# Side-chain replacements in an antibody Fv modelled against a cysteine proteinase inhibitor

The target was a cysteine proteinase inhibitor from Pentapetalae.

Target sequence: MKLGGVHDLRGNQNSGEIESLARFAIQEHNNKENKVLEFKKIVKAREQVVAGTMYHLTLEAKEGDKTKNFEAKVWVKPWMNFKQLQEFKESSS

Starting Fv, with heavy (HC) and light (LC) chains each numbered sequentially: VH: EVQLVESGAEVKKPGSSVKVSCKASGGTFDNYAFSWVRQAPGQGLEWMGGIRPAYGTSNYAQKFQGRVTITADRSTSTVYMELSGLRSEDTAVYYCARGRDDPDSDALDLWGRGTLVTVSS VL: QSVLTQPPSASGTPGQRVTISCSGSSSNIGRRYVYWYQQLPGTAPKLLIYRNSDRPSGVPDRFSGSKSGTSASLAISGLRSEDEADYYCATADRSLKAIVFGGGTKLTVL

Here is the predicted structure of the unmutated complex.
């Protein structure tokens, strides 16, 4: 497997595009797992060269009254108008 | 054998439309992304757009926005490209090509033989 | 005037090593896999190199690809007359949201 290194998107993690991916990840997770997580903010965003881009997002989201951190991987190929949630899990802080 | 079979050559008048088909045989159609790439005589390769048949979503190069439509028919494993408002500079060989759609690779690993579309008055 | 710049031609004699450059930017080669396609006269393009440097089955190891920064290179060692073809680099461009090809390099084997 020859995946590229994971690189920090410092300065770009709060862009509208990255926020859209974060909200997509939460929406996909909520739908798949019958959850009602509410997006709060992006804590960290990194990108990885694959066939396209793999975004590694550290997210803060509200579950009920508790705010928690999650890790999401979103695979994007803009030339195919494509994105897909690859992984979503609660992070251990 | 796995192959992409495109429809036959066409001669078109300026201002008309052409619809080229690309039938995939062998393998699982839904596991691939398909692209249309054209090549004018003596010129290089030019990506027009692509589609993921499993999702029915497509995207087009800016140059062709508004003139190109790429669709797929999953029941016949066929991808289509329709180009409207034809001009003489649209004379080219039109290739369909596919790639496996996963994070490890999406290279265009299989190409059709191409369809010559000639636009002349 | 391609987004990816290749020399329009290259040449070599049998047995020699030739390289073909592909110059791009941070919106494409700098952040995406590079692919190389060989187009023999009168034929469709064929995948030659993927993921910057990998060879599909059936492509001899005298073809090699590399990438550094915003540029890529295809090297052909042990040049043979059957290598006479057009060679295209390709990648995705983030700004254009499209696959882009280089202008192509016609390789002549003398």
């Amino acid at each position: 497997m020859k995946l590229g290194g994971v690189h920090d998107l410092r300065g770009n993690q709060n862009s509208g595009e990255i926020e859209s991916l974060a909200r997509f990840a939460i929406q996909e997770h909520n739908n798949k797992e019958n959850k009602v997580l509410e997006f709060k903010k992006i804590v960290k965003a990194r990108e990885q060269v694959v066939a396209g881009t793999m975004y590694h997002l550290t997210l803060e989201a509200k579950e009920g009254d508790k705010t928690k951190n999650f890790e999401a991987k979103v695979w994007v190929k803009p030339w195919m108008n494509f994105k897909q949630l690859q992984e979503f899990k609660e992070s251990s802080s | 054998e796995v192959q992409l079979v495109e429809s036959g050559a066409e001669v078109k008048k300026p201002g008309s439309s052409v619809k080229v088909s690309c039938k995939a045989s062998g393998g699982t159609f839904d596991n691939y992304a398909f692209s249309w790439v054209r090549q004018a005589p003596g010129q290089g390769l030019e990506w027009m757009g692509g589609i993921r048949p499993a999702y029915g979503t497509s995207n087009y190069a800016q140059k062709f926005q508004g003139r190109v439509t790429i669709t797929a028919d999953r029941s016949t494993s066929t991808v289509y490209m329709e180009l409207s408002g034809l001009r003489s500079e649209d004379t080219a060989v039109y290739y369909c090509a596919r790639g496996r759609d996963d994070p490890d690779s999406d290279a265009l690993d299989l190409w059709g033989r191409g369809t010559l579309v000639t636009v002349s008055s | 005037q391609s987004v990816l710049t290749q020399p329009p031609s290259a040449s070599g004699t049998p047995g020699q090593r030739v390289t073909i450059s592909c110059s791009g930017s941070s919106s494409n080669i700098g952040r995406r896999y590079v692919y190389w396609y060989q187009q023999l006269p009168g034929t469709a393009p064929k995948l030659l190199i993927y993921r910057n440097s990998d060879r599909p089955s059936g492509v001899p190891d005298r073809f090699s690809g590399s990438k550094s920064g915003t540029s890529a290179s295809l090297a052909i060692s042990g040049l043979r007359s059957e290598d006479e073809a057009d060679y295209y680099c390709a990648t995705a461009d983030r700004s254009l949201k499209a696959i882009v090809f280089g202008g192509g390099t016609k390789l002549t084997v003398l």

Binding was never measured; every structure and outcome described here is a computed prediction.

(1) With HC p.Pro103Ile, in CDR-H3, the modelled interface deteriorated. The proline had rested against target Val50, Met54 and Trp75 and shared a backbone-to-backbone hydrogen bond with target Ala51. The mutant could not be placed reliably. Isoleucine is also hydrophobic, but its branching next to the backbone may have suited this position poorly.

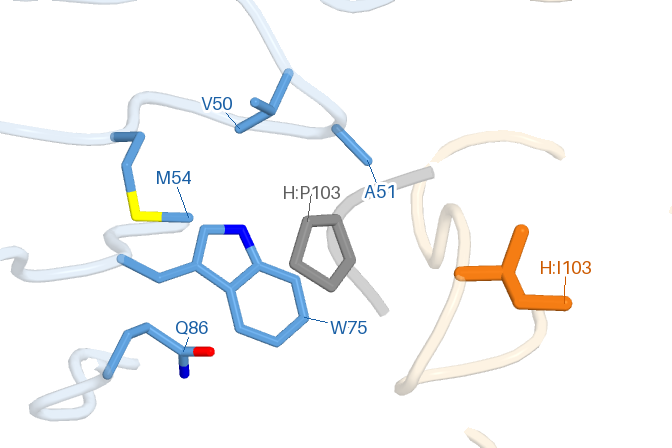
HC p.Pro103Ile overlaid on the earlier design's pose near target Val50, Ala51, Met54 and Trp75, with the old side chain gray, the new one orange and target residues blue. Each close-up shows one of several predicted models, with close polar atoms joined by dashes; the description keeps to bonds found in a majority of the models.

(2) HC p.Tyr55Asn, in CDR-H2, was predicted to be helpful and became the baseline. The tyrosine had only grazed target Gln84, and the asparagine found no consistent partner. Nearby, HC Thr57 came to lie against target Asn81, while HC Arg52 approached the similarly charged target Lys77. Removing a bulky, little-used ring may have let the loop settle differently.

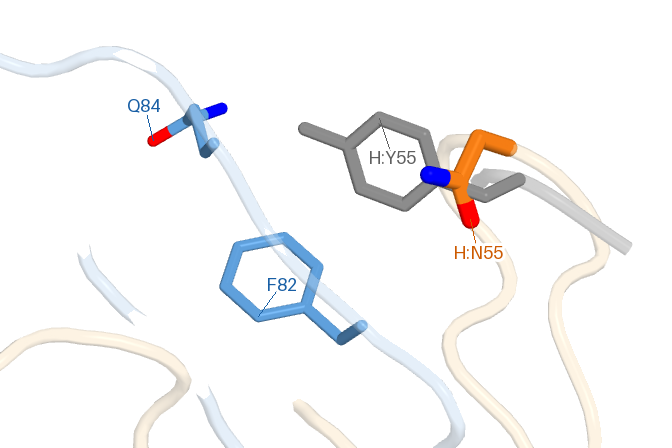
HC p.Tyr55Asn beside target Phe82 and Gln84.

(3) The modelled interface improved greatly with LC p.Arg32Tyr, in CDR-L1, which was carried forward. The arginine's hydrogen bond to target Thr53 gave way to tyrosine packing against target Gly52 and Trp79. These belong to separate loops, and a flat ring probably covered the exposed glycine backbone and the neighbouring indole better than a flexible, charged chain could.

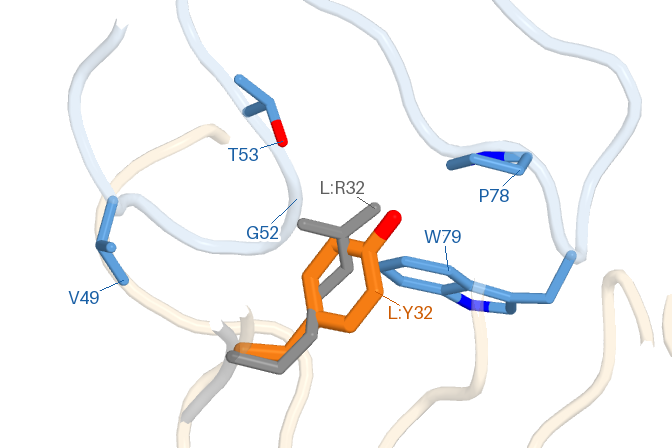
LC p.Arg32Tyr among target Gly52, Thr53 and Trp79.

(4) HC p.Pro103Ile + LC p.Arg94His was predicted to be very harmful. In the baseline, LC Arg94 of CDR-L3 formed a salt bridge with Glu17 on the target's helix, and HC Pro103 retained its original contacts. The mutant had no dependable binding geometry. Isoleucine was the likelier cause given mutant 1, although this pair could not separate the two effects.

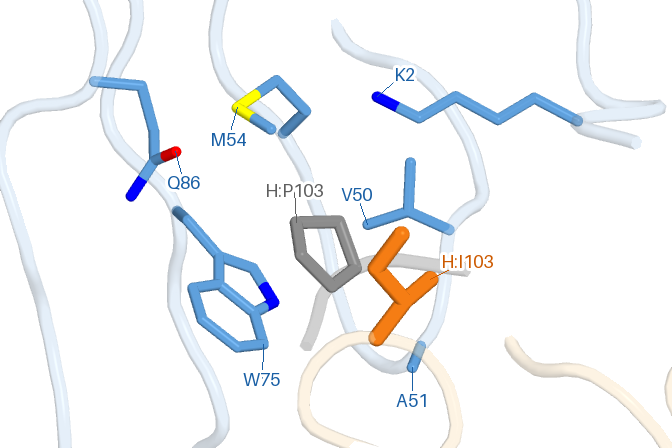
HC p.Pro103Ile overlaid on the earlier design's pose near target Val50, Ala51, Met54 and Trp75.

(5) Under LC p.Arg51Tyr + LC p.Ile99His, the modelled interface deteriorated sharply. LC Arg51 in CDR-L2 had merely brushed target Met1, whereas LC Ile99 in CDR-L3 had pressed against target Trp79. No trustworthy arrangement emerged for the mutant. A polar imidazole may have been a poor neighbour for the tryptophan, but the new tyrosine could also have been responsible.

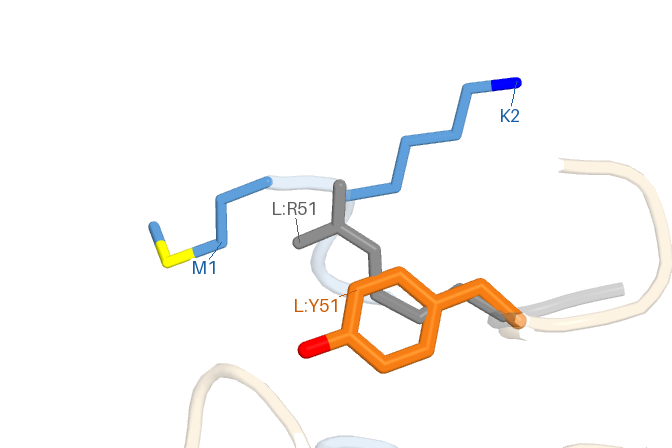
LC p.Arg51Tyr near target Met1 and Lys2.

(6) HC p.Arg52Ile + HC p.Pro103Ile also proved very harmful in prediction. HC Arg52, in CDR-H2, had lain against target Met80 and Phe82, close to the positive charge of target Lys77. Isoleucine was chemically plausible there, but the complex was too uncertain to show its contacts, and the accompanying change at HC 103 obscured its effect.

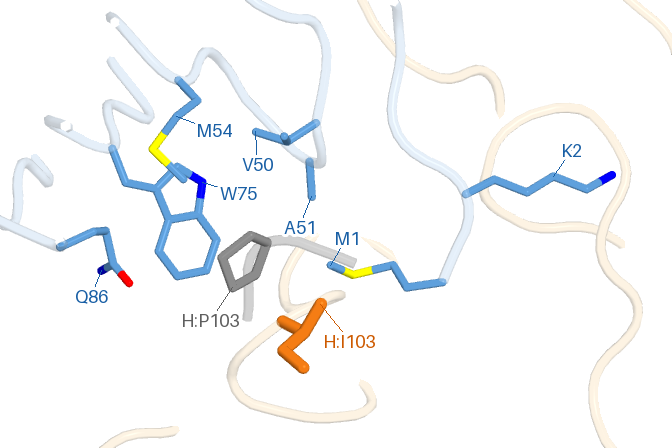
HC p.Pro103Ile with target Val50, Ala51, Met54 and Trp75.

(7) When HC p.Pro103Ile was made alone on the current baseline, the modelled interface deteriorated severely. The proline's packing and its backbone bond to target Ala51 again gave way to an unresolved placement. This replacement was therefore sufficient to account for the losses in mutants 4 and 6.

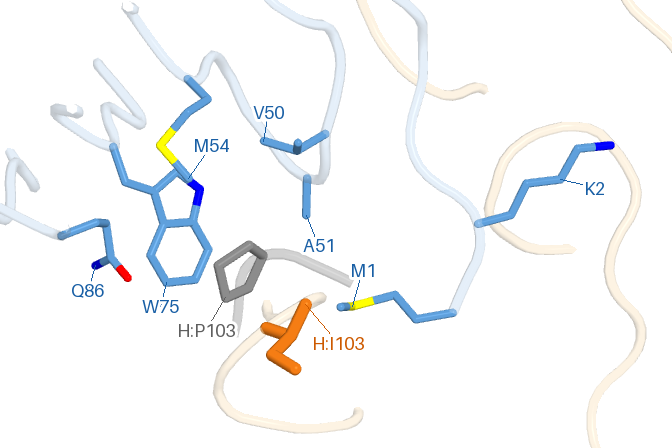
HC p.Pro103Ile facing target Val50, Ala51, Met54 and Trp75.

(8) The prediction for HC p.Pro103Ile + LC p.Arg94Tyr was likewise very harmful. Tyrosine could not reproduce the arginine's salt bridge with target Glu17, but with the disruptive isoleucine present and no reliable model of the complex, its own effect remained unknown.

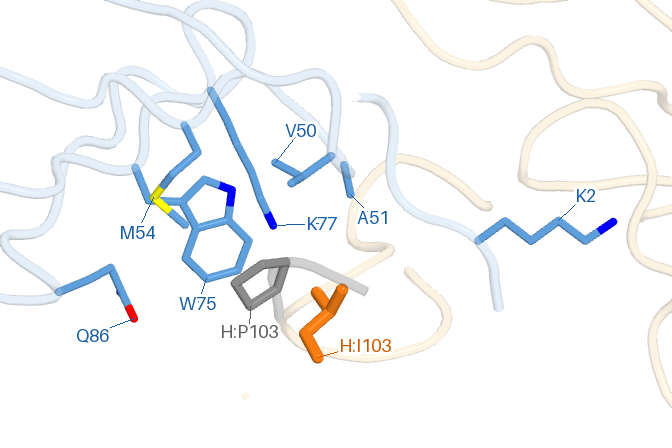
HC p.Pro103Ile near target Val50, Ala51, Met54, Trp75 and Lys77.

(9) LC p.Arg94His alone was predicted to be harmless, though no better, and the baseline stood. The salt bridge to target Glu17 dwindled to glancing contact with Glu17 and Pro78. LC Arg31 also lost its salt bridge to target Glu47, while LC Tyr33 gained a hydrogen bond to the backbone of target Val49. The two charge pairs appeared dispensable, perhaps because water competes well for such groups.

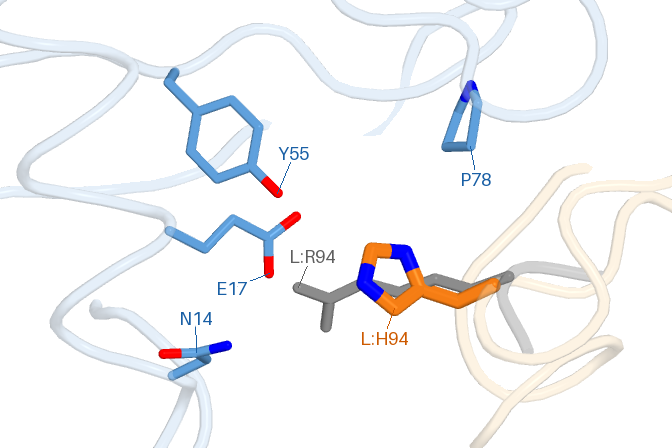
LC p.Arg94His near target Glu17 and Pro78.

(10) HC p.Asp101Asn, in CDR-H3, left the modelled interface about as good as before and was not retained. The neutral amide turned a salt bridge with target Lys77 into a hydrogen bond and added packing against target Trp75 and Phe82. HC Asp106 took over the salt bridge, and the HC Ser58 backbone bonded to target Asn81. HC Arg52 lost both its proximity to Lys77 and its contact with Met80 on the target. Gains and losses seemed to balance.

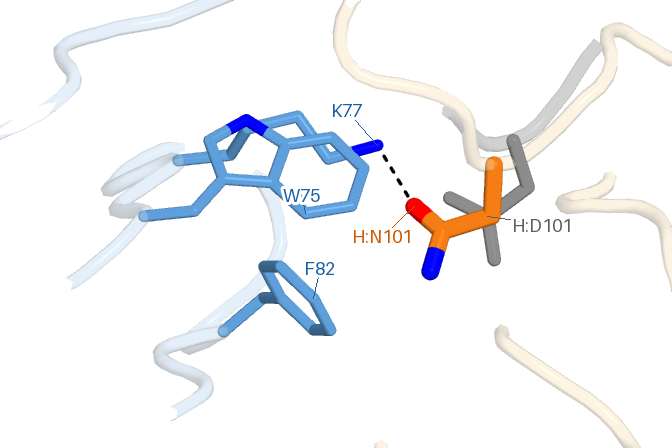
HC p.Asp101Asn among target Trp75, Lys77 and Phe82.

(11) With HC p.Arg52Ile + HC p.Asp101Asn, the modelled interface improved, and both replacements entered the baseline. HC Ile52 covered target Met80 and Phe82 without bringing a positive charge near target Lys77. HC Asn101 hydrogen-bonded to that lysine and lay against target Trp75. The bond from HC Ser58 to target Asn81 appeared again, while HC Pro103 lost target Val50 and LC Arg31 lost target Glu47. Since the asparagine alone had been neutral, the isoleucine made the difference in this background, probably by matching the nonpolar patch. Whether it would help alone was not tested.

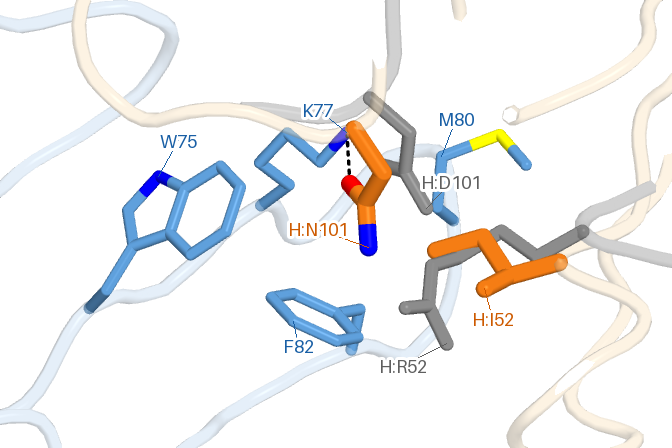
HC p.Arg52Ile + HC p.Asp101Asn with target Trp75, Lys77, Met80 and Phe82.

(12) HC p.Pro103Trp was predicted to be harmless, but offered no advantage and was set aside. Tryptophan preserved the backbone bond to target Ala51 and the contacts with target Met54 and Trp75, and also reached target Leu3 and Val50. LC Arg31 regained target Glu47. The position thus required neither proline nor a small residue, which suggested that isoleucine's branched shape had been the problem.

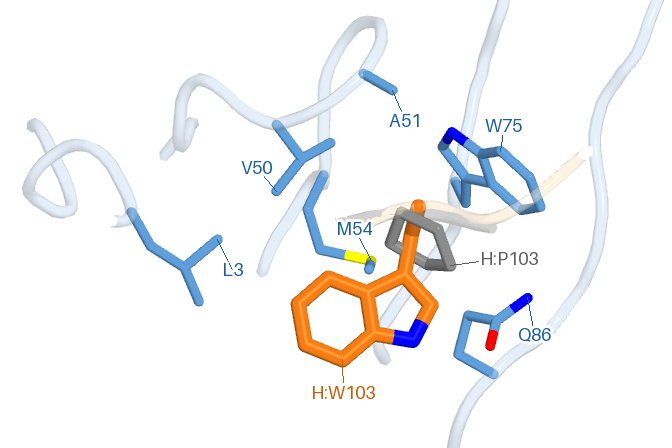
HC p.Pro103Trp among target Leu3, Val50, Ala51, Met54 and Trp75.

(13) No appreciable change in the modelled interface followed HC p.Ser58Arg + LC p.Arg51Lys, and the baseline was kept. HC 58, in CDR-H2, bonded to target Asn81 through its backbone, which arginine could do as well as serine. The lysine gave up only a faint contact with target Met1, and HC Pro103 recovered target Val50. Neither new side chain found a lasting partner.

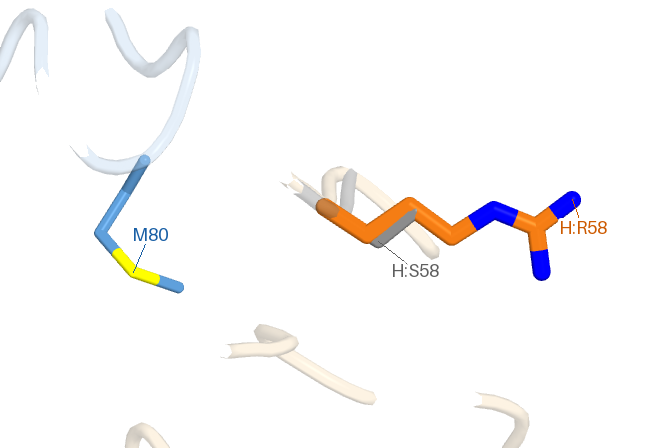
HC p.Ser58Arg near target Met80.

(14) HC p.Asn59Tyr + HC p.Asp102Pro caused the modelled interface to deteriorate markedly. HC Asn59 in CDR-H2 had hydrogen-bonded to the backbone of target Trp79 and nestled against target Trp79, Met80 and Asn81. HC Asp102 in CDR-H3 had only skimmed target Ala51 and Trp75. The mutant's position on the target was uncertain. Tyrosine may have crowded the target loop, or a second consecutive proline may have distorted CDR-H3; neither was tested alone.

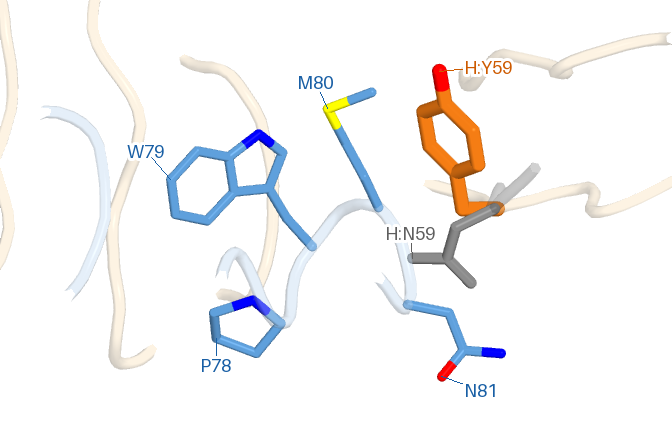
HC p.Asn59Tyr beside target Pro78, Trp79, Met80 and Asn81.

(15) HC p.Asn55Leu + LC p.Ile99Met was harmless in prediction, without displacing the baseline. Leucine lay against target Phe82, as the asparagine by then did, and methionine took over the isoleucine's contact with target Trp79. Both aromatic partners evidently accepted these nonpolar, non-aromatic side chains.

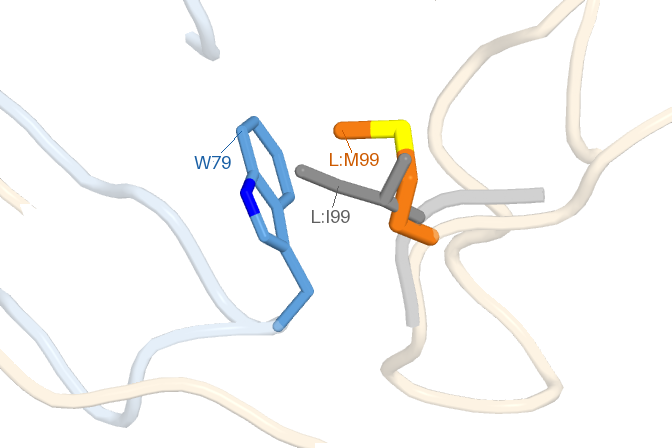
LC p.Ile99Met against target Trp79.

(16) The modelled interface held level with LC p.Arg31Tyr, in CDR-L1, which was not adopted. The arginine had just grazed target Val49, whereas tyrosine lay against target Glu47 and Val49 and hydrogen-bonded to target Glu47 and Thr53. HC Pro103 regained target Val50, and LC Arg94 switched from target Glu17 to Glu47. However, LC Tyr33 lost target Val49 and HC Ser58 lost target Asn81, so contacts seemed redistributed more than strengthened.

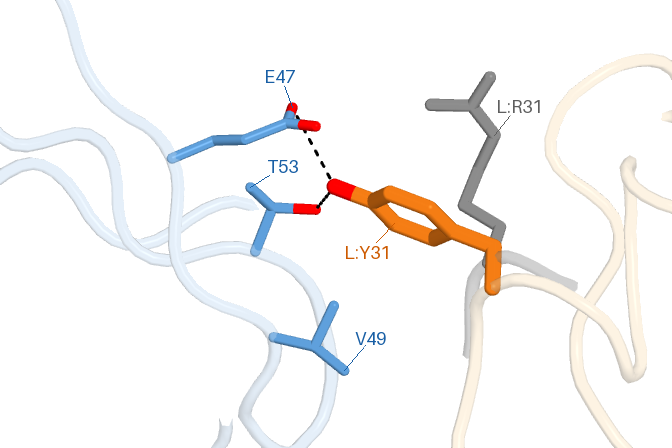
LC p.Arg31Tyr beside target Glu47, Val49 and Thr53.

(17) HC p.Pro103Trp + LC p.Ser53Glu was predicted to be harmless and left the baseline unchanged. Tryptophan again kept the proline's contacts and extended to target Leu3 and Val50. In CDR-L2, the serine had lacked a regular partner and the glutamate only brushed target Met1. Extra contact near the target's N-terminus again brought no evident gain.

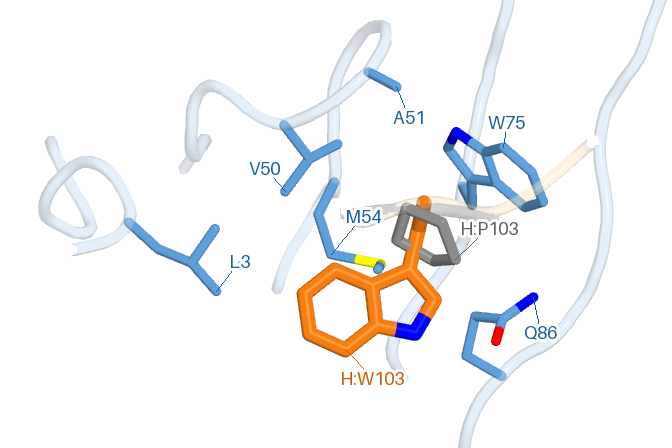
HC p.Pro103Trp with target Leu3, Val50, Ala51, Met54 and Trp75.

The best design was mutant 11, carrying HC p.Arg52Ile + HC p.Tyr55Asn + HC p.Asp101Asn + LC p.Arg32Tyr. Its interface was predicted with confidence and was greatly improved over the start.

Final sequence: VH: EVQLVESGAEVKKPGSSVKVSCKASGGTFDNYAFSWVRQAPGQGLEWMGGIIPANGTSNYAQKFQGRVTITADRSTSTVYMELSGLRSEDTAVYYCARGRNDPDSDALDLWGRGTLVTVSS VL: QSVLTQPPSASGTPGQRVTISCSGSSSNIGRYYVYWYQQLPGTAPKLLIYRNSDRPSGVPDRFSGSKSGTSASLAISGLRSEDEADYYCATADRSLKAIVFGGGTKLTVL

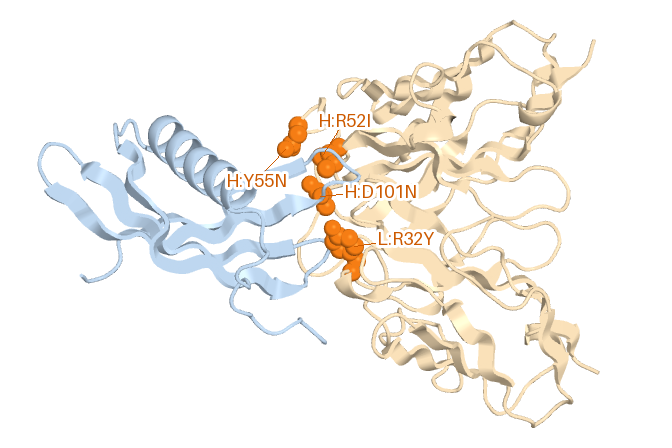
The final complex, with the target pale blue, the binder pale orange and side chains differing from the start as orange spheres.

Overall, the predictions favored a binder that covers two target segments, Val49 to Gly52 and Trp75 to Phe82. Target Trp79 was central, surrounded by LC Tyr32, Ala92 and Ile99 and by HC Trp47 and Asn59. The preferred side chains were an aromatic ring at LC 32, spanning target Gly52 and Trp79, and a hydrophobe at HC 52 over target Met80 and Phe82, together with a neutral amide at HC 101 for target Lys77. Also retained were LC Tyr33 against target Val49 to Ala51, and hydrogen bonds from HC Thr57, Ser58 and Asn59 to the target's Trp79 to Asn81 loop. HC 103 accepted proline or tryptophan, LC 99 isoleucine or methionine, and HC 55 asparagine or leucine in preference to tyrosine.

The predictions argued most clearly against isoleucine at HC 103. They also disfavored the pairs HC p.Asn59Tyr + HC p.Asp102Pro and LC p.Arg51Tyr + LC p.Ile99His, without identifying the responsible member. Salt bridges to target Glu17 and Glu47 appeared optional, and additional contacts did not by themselves make a better predicted interface.